# Reading a nanobody interface with acylphosphatase

The nanobody covered a patch of acylphosphatase made of helical surface and neighbouring strands and loops, where aromatic side chains, charged groups and exposed backbone lay close together.

Target sequence: MVCHYLVKGRVQGVGFRWFVHREASAIGLHGWVRNTDDGEVEVVAAGEAEDLAELKEALRKGSRGSRVDAVVEHELVESEGEGLGPFQIEGAW

Starting nanobody: QVQLVETGGGLVQPGGSLRLSCTASGFTVSSYSMNWVRQAPGKGLEWLSLISERRGKISYADSVKGRFTISRDNAKNTLYLQMNSLQPDDTAVYFCARNFFLNPDDPESEPVHWGQGTQVTVSS

In silico complex, binder last:
């Protein structure tokens, strides 16, 4: 199962991407996280539905310095998950 | 101080098997997602397998699925890689890693902790 998440709020510059990486890696998900140009955080994660639900709950809580206003979820087609390695932070610097 | 020591490499004939060990000190292997990676001569790092911190979820790279098996022994604080059906292109230095990243220049990254590696040579 592959899902796309868009996390809205005060989520950049507050250690949020590292927080997501740590949670996703601890769960054992594949995928990536990045900052968007619009001040949001984008996540693609692949794994079992139970594991993705755990990640979504972590995204809603957010890192200590963050304020999460919304988590927008879309399920992707399975081919979008092909080639995803262990969870990484992607460079949108 | 975090340390990882890989052992169990050696010379093996095609079709043979080896079991690699990674003994950790300074942290508990079950408290982190642990990985096996390798580097063949003249090539970059190749991720092989992980076992996750939570619920011990296991995944493999397509190149090793069905041949390699990751496991851990929490009482010995040790990660294992059982390698079967070895072929010459499995020749590499094998590392265990805590917090594996492919993009080490990411400023929000935690440091990757590696062992010194163990050489596996599969002679044709």
């Amino acid at each position: 199962m592959v899902c796309h998440y868009l996390v809205k709020g005060r989520v950049q510059g507050v250690g949020f991407r590292w927080f997501v990486h740590r949670e996703a890696s601890a769960i054992g998900l594949h995928g990536w996280v990045r900052n968007t140009d619009d001040g949001e955080v984008e996540v693609v994660a692949a794994g079992e539905a139970e594991d993705l639900a755990e990640l979504k709950e972590a995204l809603r809580k957010g890192s200590r310095g963050s304020r999460v206003d919304a988590v927008v979820e879309h399920e992707l087609v399975e081919s979008e998950g092909e080639g995803l390695g262990p969870f990484q932070i992607e460079g949108a610097w | 101080q975090v340390q990882l020591v890989e052992t169990g490499g050696g010379l093996v004939q095609p079709g043979g098997s080896l079991r690699l060990s990674c003994t950790a000190s300074g942290f508990t292997v079950s408290s982190y997602s642990m990985n096996w990676v390798r580097q063949a001569p003249g090539k970059g790092l190749e991720w092989l397998s992980l076992i996750s911190e939570r619920r011990g979820k296991i995944s493999y790279a397509d190149s090793v699925k069905g041949r390699f098996t990751i496991s851990r022994d929490n009482a010995k604080n040790t990660l294992y890689l059982q390698m079967n059906s070895l072929q010459p292109d499995d020749t590499a230095v094998y590392f265990c890693a805590r917090n594996f990243f492919l993009n080490p220049d990411d400023p929000e990254s935690e440091p990757v902790h590696w062992g010194q590696g163990t050489q596996v040579t599969v002679s044709s």

All structures and binding changes here were computed by a model, not measured. Residues are numbered sequentially along each chain, not by an antibody scheme. Each candidate made one substitution in the working design, the best nanobody so far, and was compared with it.

## 1. Leu50Trp

The binder's Leu50, in CDR2, only grazed target Gly28, His30 and Pro86. In the prediction, Leu50Trp appeared to impair binding severely and was dropped. No reliable bound arrangement emerged, perhaps because the indole needed more room than the site offered.

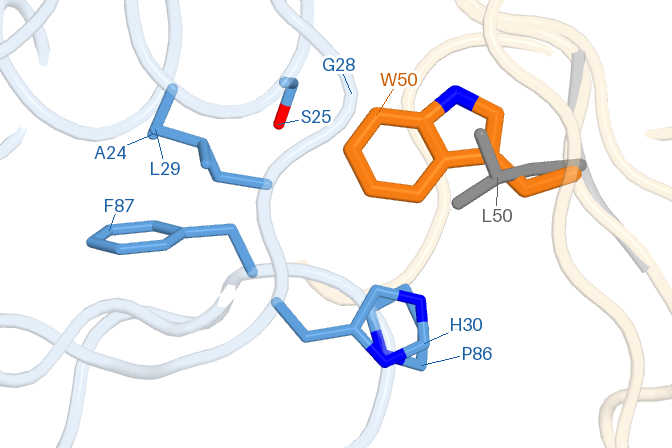
Leu50Trp is overlaid on the earlier pose near target Gly28, His30 and Pro86, with the old side chain gray, the new one orange and target residues blue. Each close-up shows one of several predicted models, with close polar atoms joined by dashes; the discussion ignores those that don't recur across predictions.

## 2. Ser33Tyr

Ser33, in CDR1, rested against target Ser25 and hydrogen-bonded to its backbone. Relative to the working design, Ser33Tyr was predicted to be highly detrimental. The model could not place this candidate with confidence; a ring was probably too large for so close an approach.

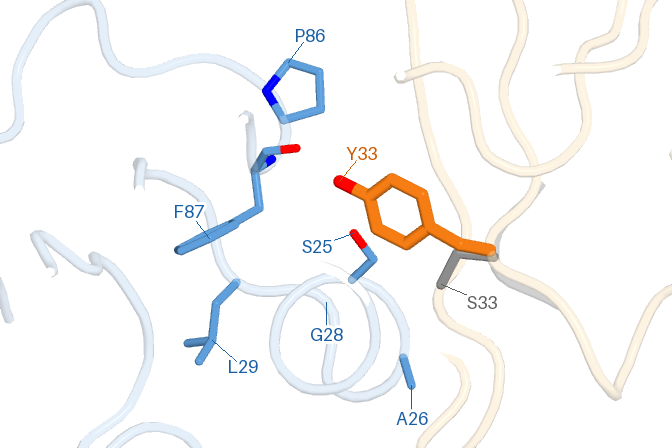
Ser33Tyr is overlaid on the earlier pose beside target Ser25 and Ala26.

## 3. Lys57Ala

Lys57, in CDR2, formed salt bridges with target Glu48 and Asp51. Applied to this binder, Lys57Ala was predicted to weaken binding greatly. The complex became uncertain, plausibly because alanine had neither the reach nor the charge to engage those carboxylates.

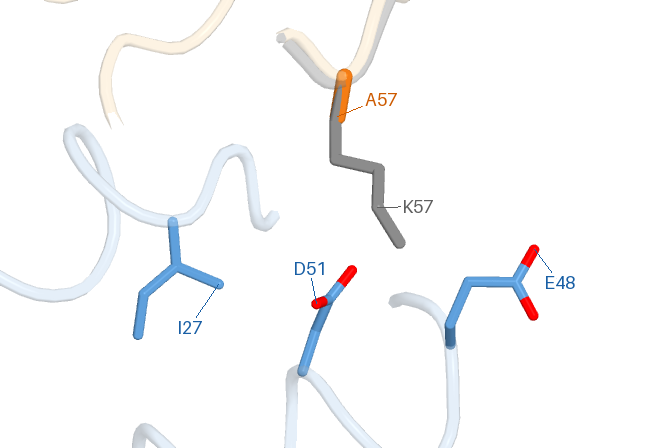
Lys57Ala is shown with target Ile27, Glu48 and Asp51.

## 4. Ser33Asn

Ser33Asn put an amide in place of the CDR1 hydroxyl beside the backbone of target Ser25. The computed call was that binding fell sharply. No dependable pose was found, suggesting that polarity alone was insufficient and that size or hydrogen-bond geometry also mattered.

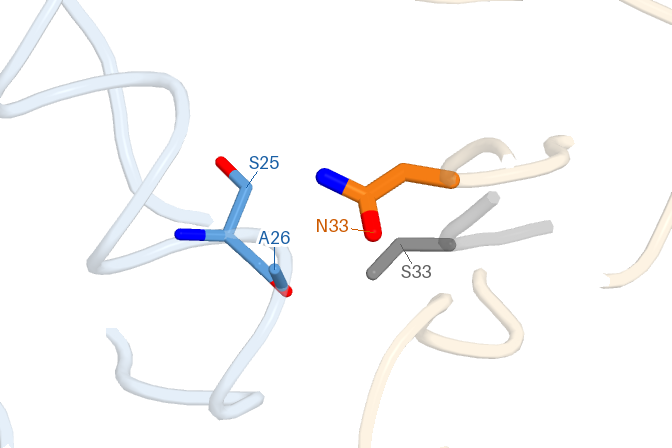
Ser33Asn is shown with target Ser25 and Ala26.

## 5. Phe101Leu

Phe101, in CDR3, lay against target His21 and Gln88. According to the structural model, Phe101Leu increased binding, and it entered the working design. Leucine still touched His21 but gained no partner, so the contacts did not explain the improvement; a smaller, branched side chain may simply have fitted more easily.

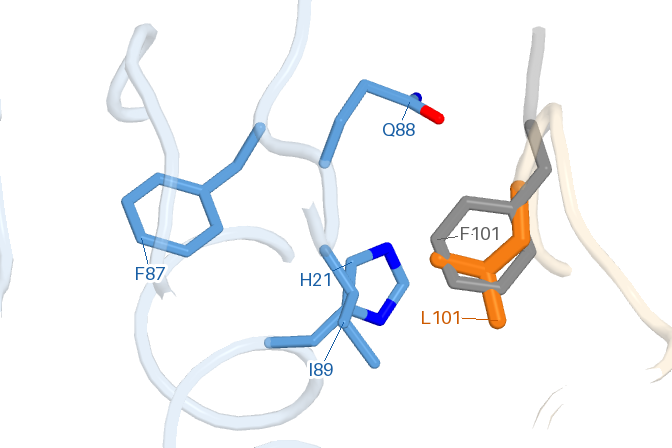
Phe101Leu is shown with target His21, Gln88 and Ile89.

## 6. Glu53Ala

Glu53, in CDR2, touched target Ala26, and their backbones shared a hydrogen bond. The predicted outcome of Glu53Ala was a large loss of binding, so glutamate stayed. The candidate had no trustworthy pose. Alanine can make the same backbone bond, which implied a role for the glutamate side chain itself.

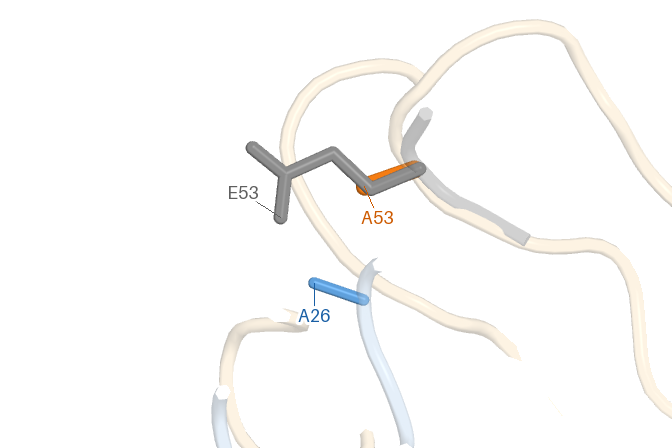
Glu53Ala is overlaid on the earlier pose beside target Ala26.

## 7. Glu110Tyr

Glu110, in CDR3, leaned on target Trp18. Glu110Tyr appeared to have little effect on modelled binding and was not kept. Tyrosine touched target Trp18 and His21 and hydrogen-bonded to the latter, but binder Asp106 and Glu108 lost their salt bridges to target Arg17. The gains and losses may have cancelled.

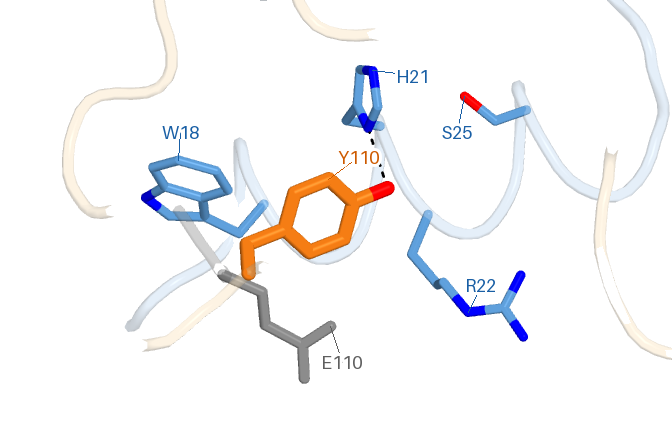
Glu110Tyr is shown with target Trp18 and His21.

## 8. Pro111Asp

Pro111, in CDR3, had no persistent contact with the target. Pro111Asp was computed to be beneficial relative to the working design and was carried forward. Aspartate formed a salt bridge with target Arg22, and binder Phe100 gained contact with target Gln88. Meanwhile, binder Asp106 and Glu108 lost their bridges to target Arg17, and binder Glu110 left target Trp18. Either the new charge pair or a loop freed from proline's constraint could have outweighed those losses.

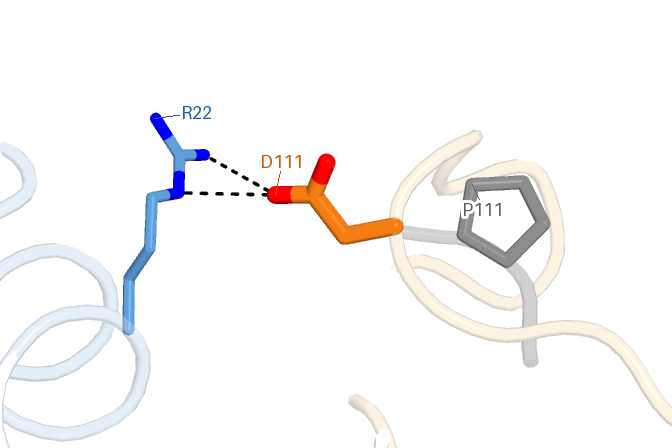
Pro111Asp is shown beside target Arg22, with the old binder overlaid on the new pose.

## 9. Arg54Ile

The binder's Arg54, in CDR2, formed salt bridges with target Glu23 and Glu54, touched Ala26 and Ile27, and shared a backbone hydrogen bond with Ala26. In this binder, Arg54Ile was predicted to be very damaging. No convincing complex emerged, probably because a short hydrophobic group could not serve the acidic partners.

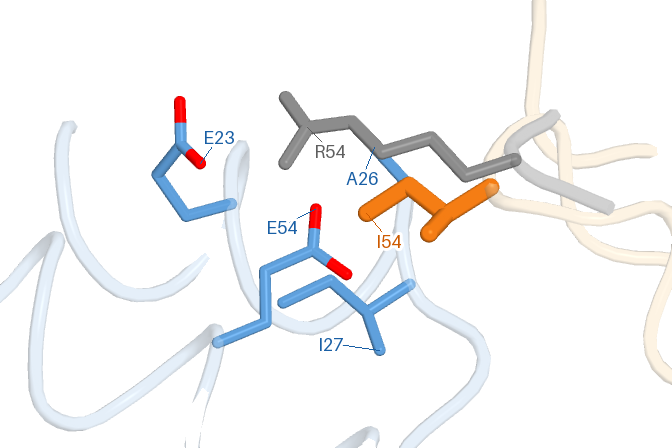
Arg54Ile is overlaid on the earlier pose near target Glu23 and Glu54.

## 10. Leu101Phe

In the working design, binder Leu101 now nestled among target Trp18, His21, Gln88 and Ile89. The model's call for the reversion Leu101Phe was that binding went down. The ring kept these contacts except Gln88, while binder Ser33 traded packing against target Ser25 for a hydrogen bond to its backbone. Leucine again seemed the better shape and was retained.

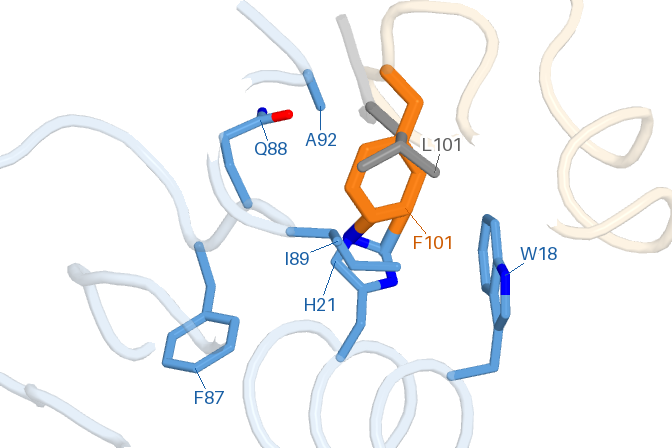
Leu101Phe is shown with target Trp18, His21, Gln88 and Ile89.

## 11. Leu50Lys

Leu50Lys introduced a charge where CDR2 brushed target Gly28, His30 and Pro86. According to the model, it decreased binding greatly. The pose was unresolved. Partly burying a charge is costly, and together with the tryptophan result this suggested a site suited to a modest nonpolar side chain.

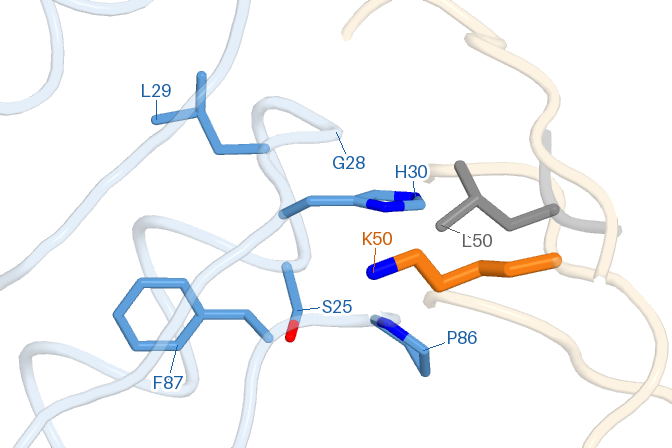
Leu50Lys is shown with target Gly28, His30 and Pro86.

## 12. Leu101Tyr

Leu101Tyr replaced the CDR3 leucine that touched target Trp18, His21, Gln88 and Ile89. The computed outcome was a loss of binding. Tyrosine kept only Trp18 and His21, and binder Leu102 lost its backbone hydrogen bond to target Gln88, although binder Ser33 gained one to the backbone of target Ser25. Like phenylalanine, it probably fitted poorly beside the strand.

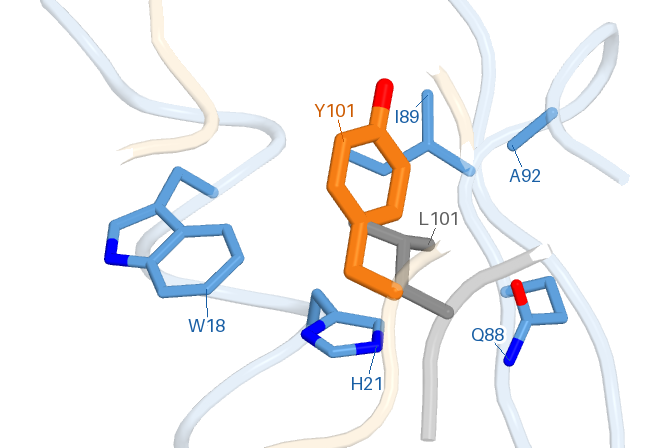
Leu101Tyr is shown with target Trp18, His21, Gln88 and Ile89.

## 13. Arg54Leu

Arg54Leu removed the CDR2 charge that paired with target Glu23 and Glu54. It appeared to impair predicted binding severely, so arginine stayed. Leucine preserved the backbone bond to target Ala26 and the packing against Ala26 and Ile27, which pointed to the missing salt bridges as the likely cause.

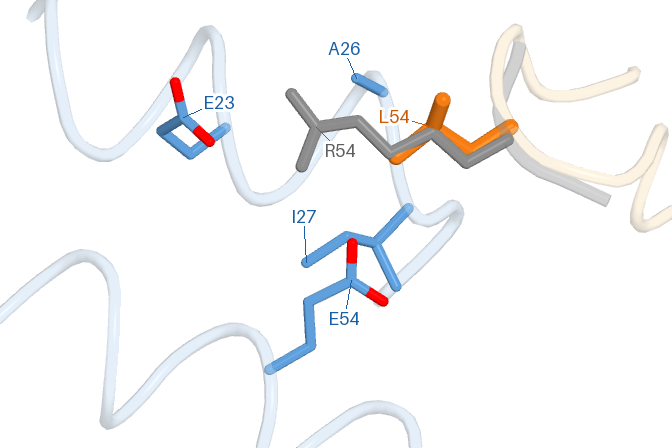
Arg54Leu is shown with target Glu23, Ala26, Ile27 and Glu54.

## 14. Asp105Glu

Asp105, in CDR3, touched target Ala92. Relative to the working design, Asp105Glu was expected to be about neutral for binding and was not adopted. The longer side chain exchanged that contact for a salt bridge with target Arg17, perhaps too exposed to water to add much.

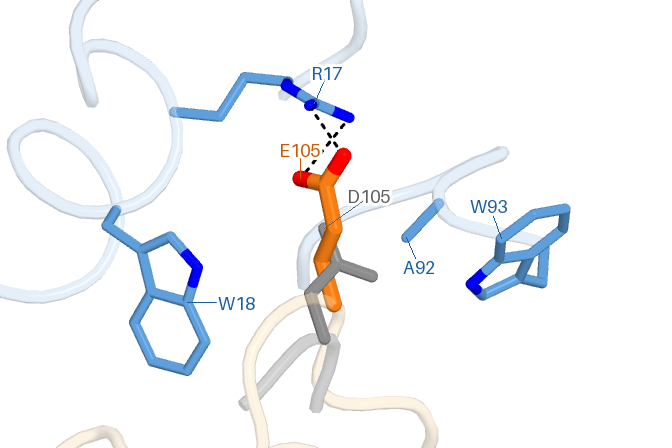
Asp105Glu is shown with target Arg17 and Ala92.

## 15. Ser52Ile

Ser52, in CDR2, hydrogen-bonded to the backbone of target Ile27. Applied here, Ser52Ile was predicted to be strongly detrimental to binding. The model settled on no clear arrangement. Isoleucine both removed the hydroxyl and added bulk, and either could have been responsible.

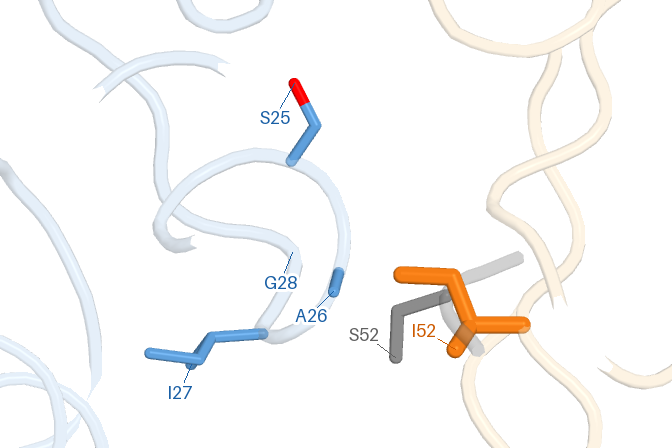
Ser52Ile is shown with target Ala26, Ile27 and Gly28.

## 16. Ser33Thr

In the working design, binder Ser33 touched target Ser25 without its earlier hydrogen bond. The computed call for Ser33Thr was that binding went up, and the substitution was kept. Threonine both touched Ser25 and bonded to its backbone, while binder Lys57 gained packing against target Asp51. The added methyl may have oriented the hydroxyl without the longer reach of asparagine or tyrosine.

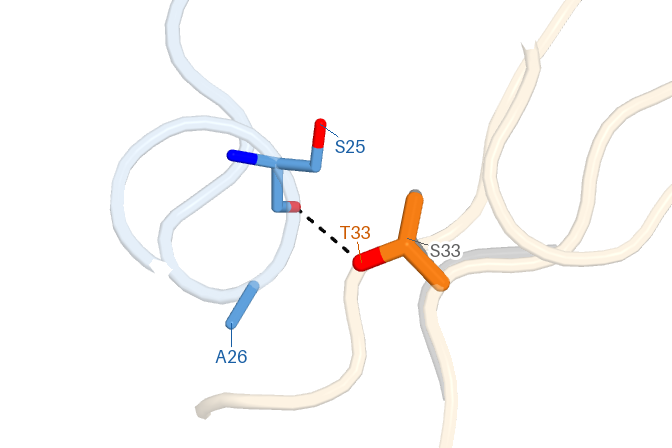
Ser33Thr is shown with target Ser25 and Ala26.

## The resulting design

The best design combined Ser33Thr, Phe101Leu and Pro111Asp. It was predicted to bind far better than the start, with moderate confidence in the modelled interface.

Final nanobody: QVQLVETGGGLVQPGGSLRLSCTASGFTVSSYTMNWVRQAPGKGLEWLSLISERRGKISYADSVKGRFTISRDNAKNTLYLQMNSLQPDDTAVYFCARNFLLNPDDPESEDVHWGQGTQVTVSS

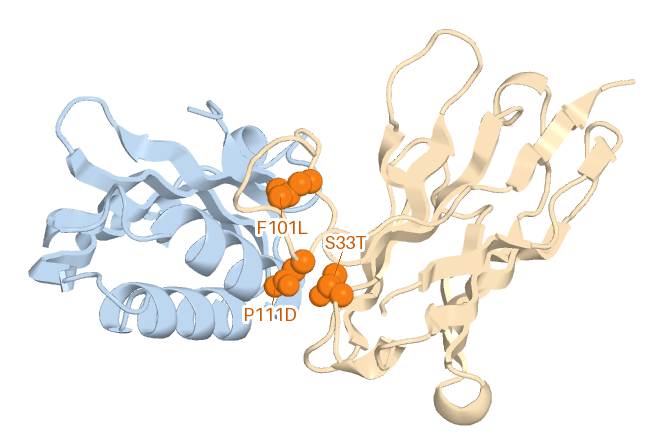
The final complex shows the target in pale blue and the binder in pale orange, with side chains that differ from the start as orange spheres.

## What this target wants from a binder

The predictions favored long, positive side chains at binder positions 54 and 57, facing target Glu23, Glu48, Asp51 and Glu54. Near the target backbone at Ser25 and Ile27, they favored small hydroxyl residues: threonine at binder position 33 and serine at 52. Leucine was preferred at 50, despite its light contact, and at 101, where it spanned helix and strand.

Acidic residues were favored at binder positions 53 and 111, although their partners were less certain: in the final model, Glu53 paired with target Arg22 while Asp111 lay against target Trp18. Binder Trp47, Arg55, Ser59, Phe100 and Leu102 also made contacts but were never varied.

The predictions argued against removing the charges at binder positions 53, 54 or 57, placing a large ring or a positive charge at 50, using aromatics at 101, or giving up the small hydroxyl side chains at 33 and 52. New contacts at 105 and 110 came at the expense of others and brought no predicted advantage.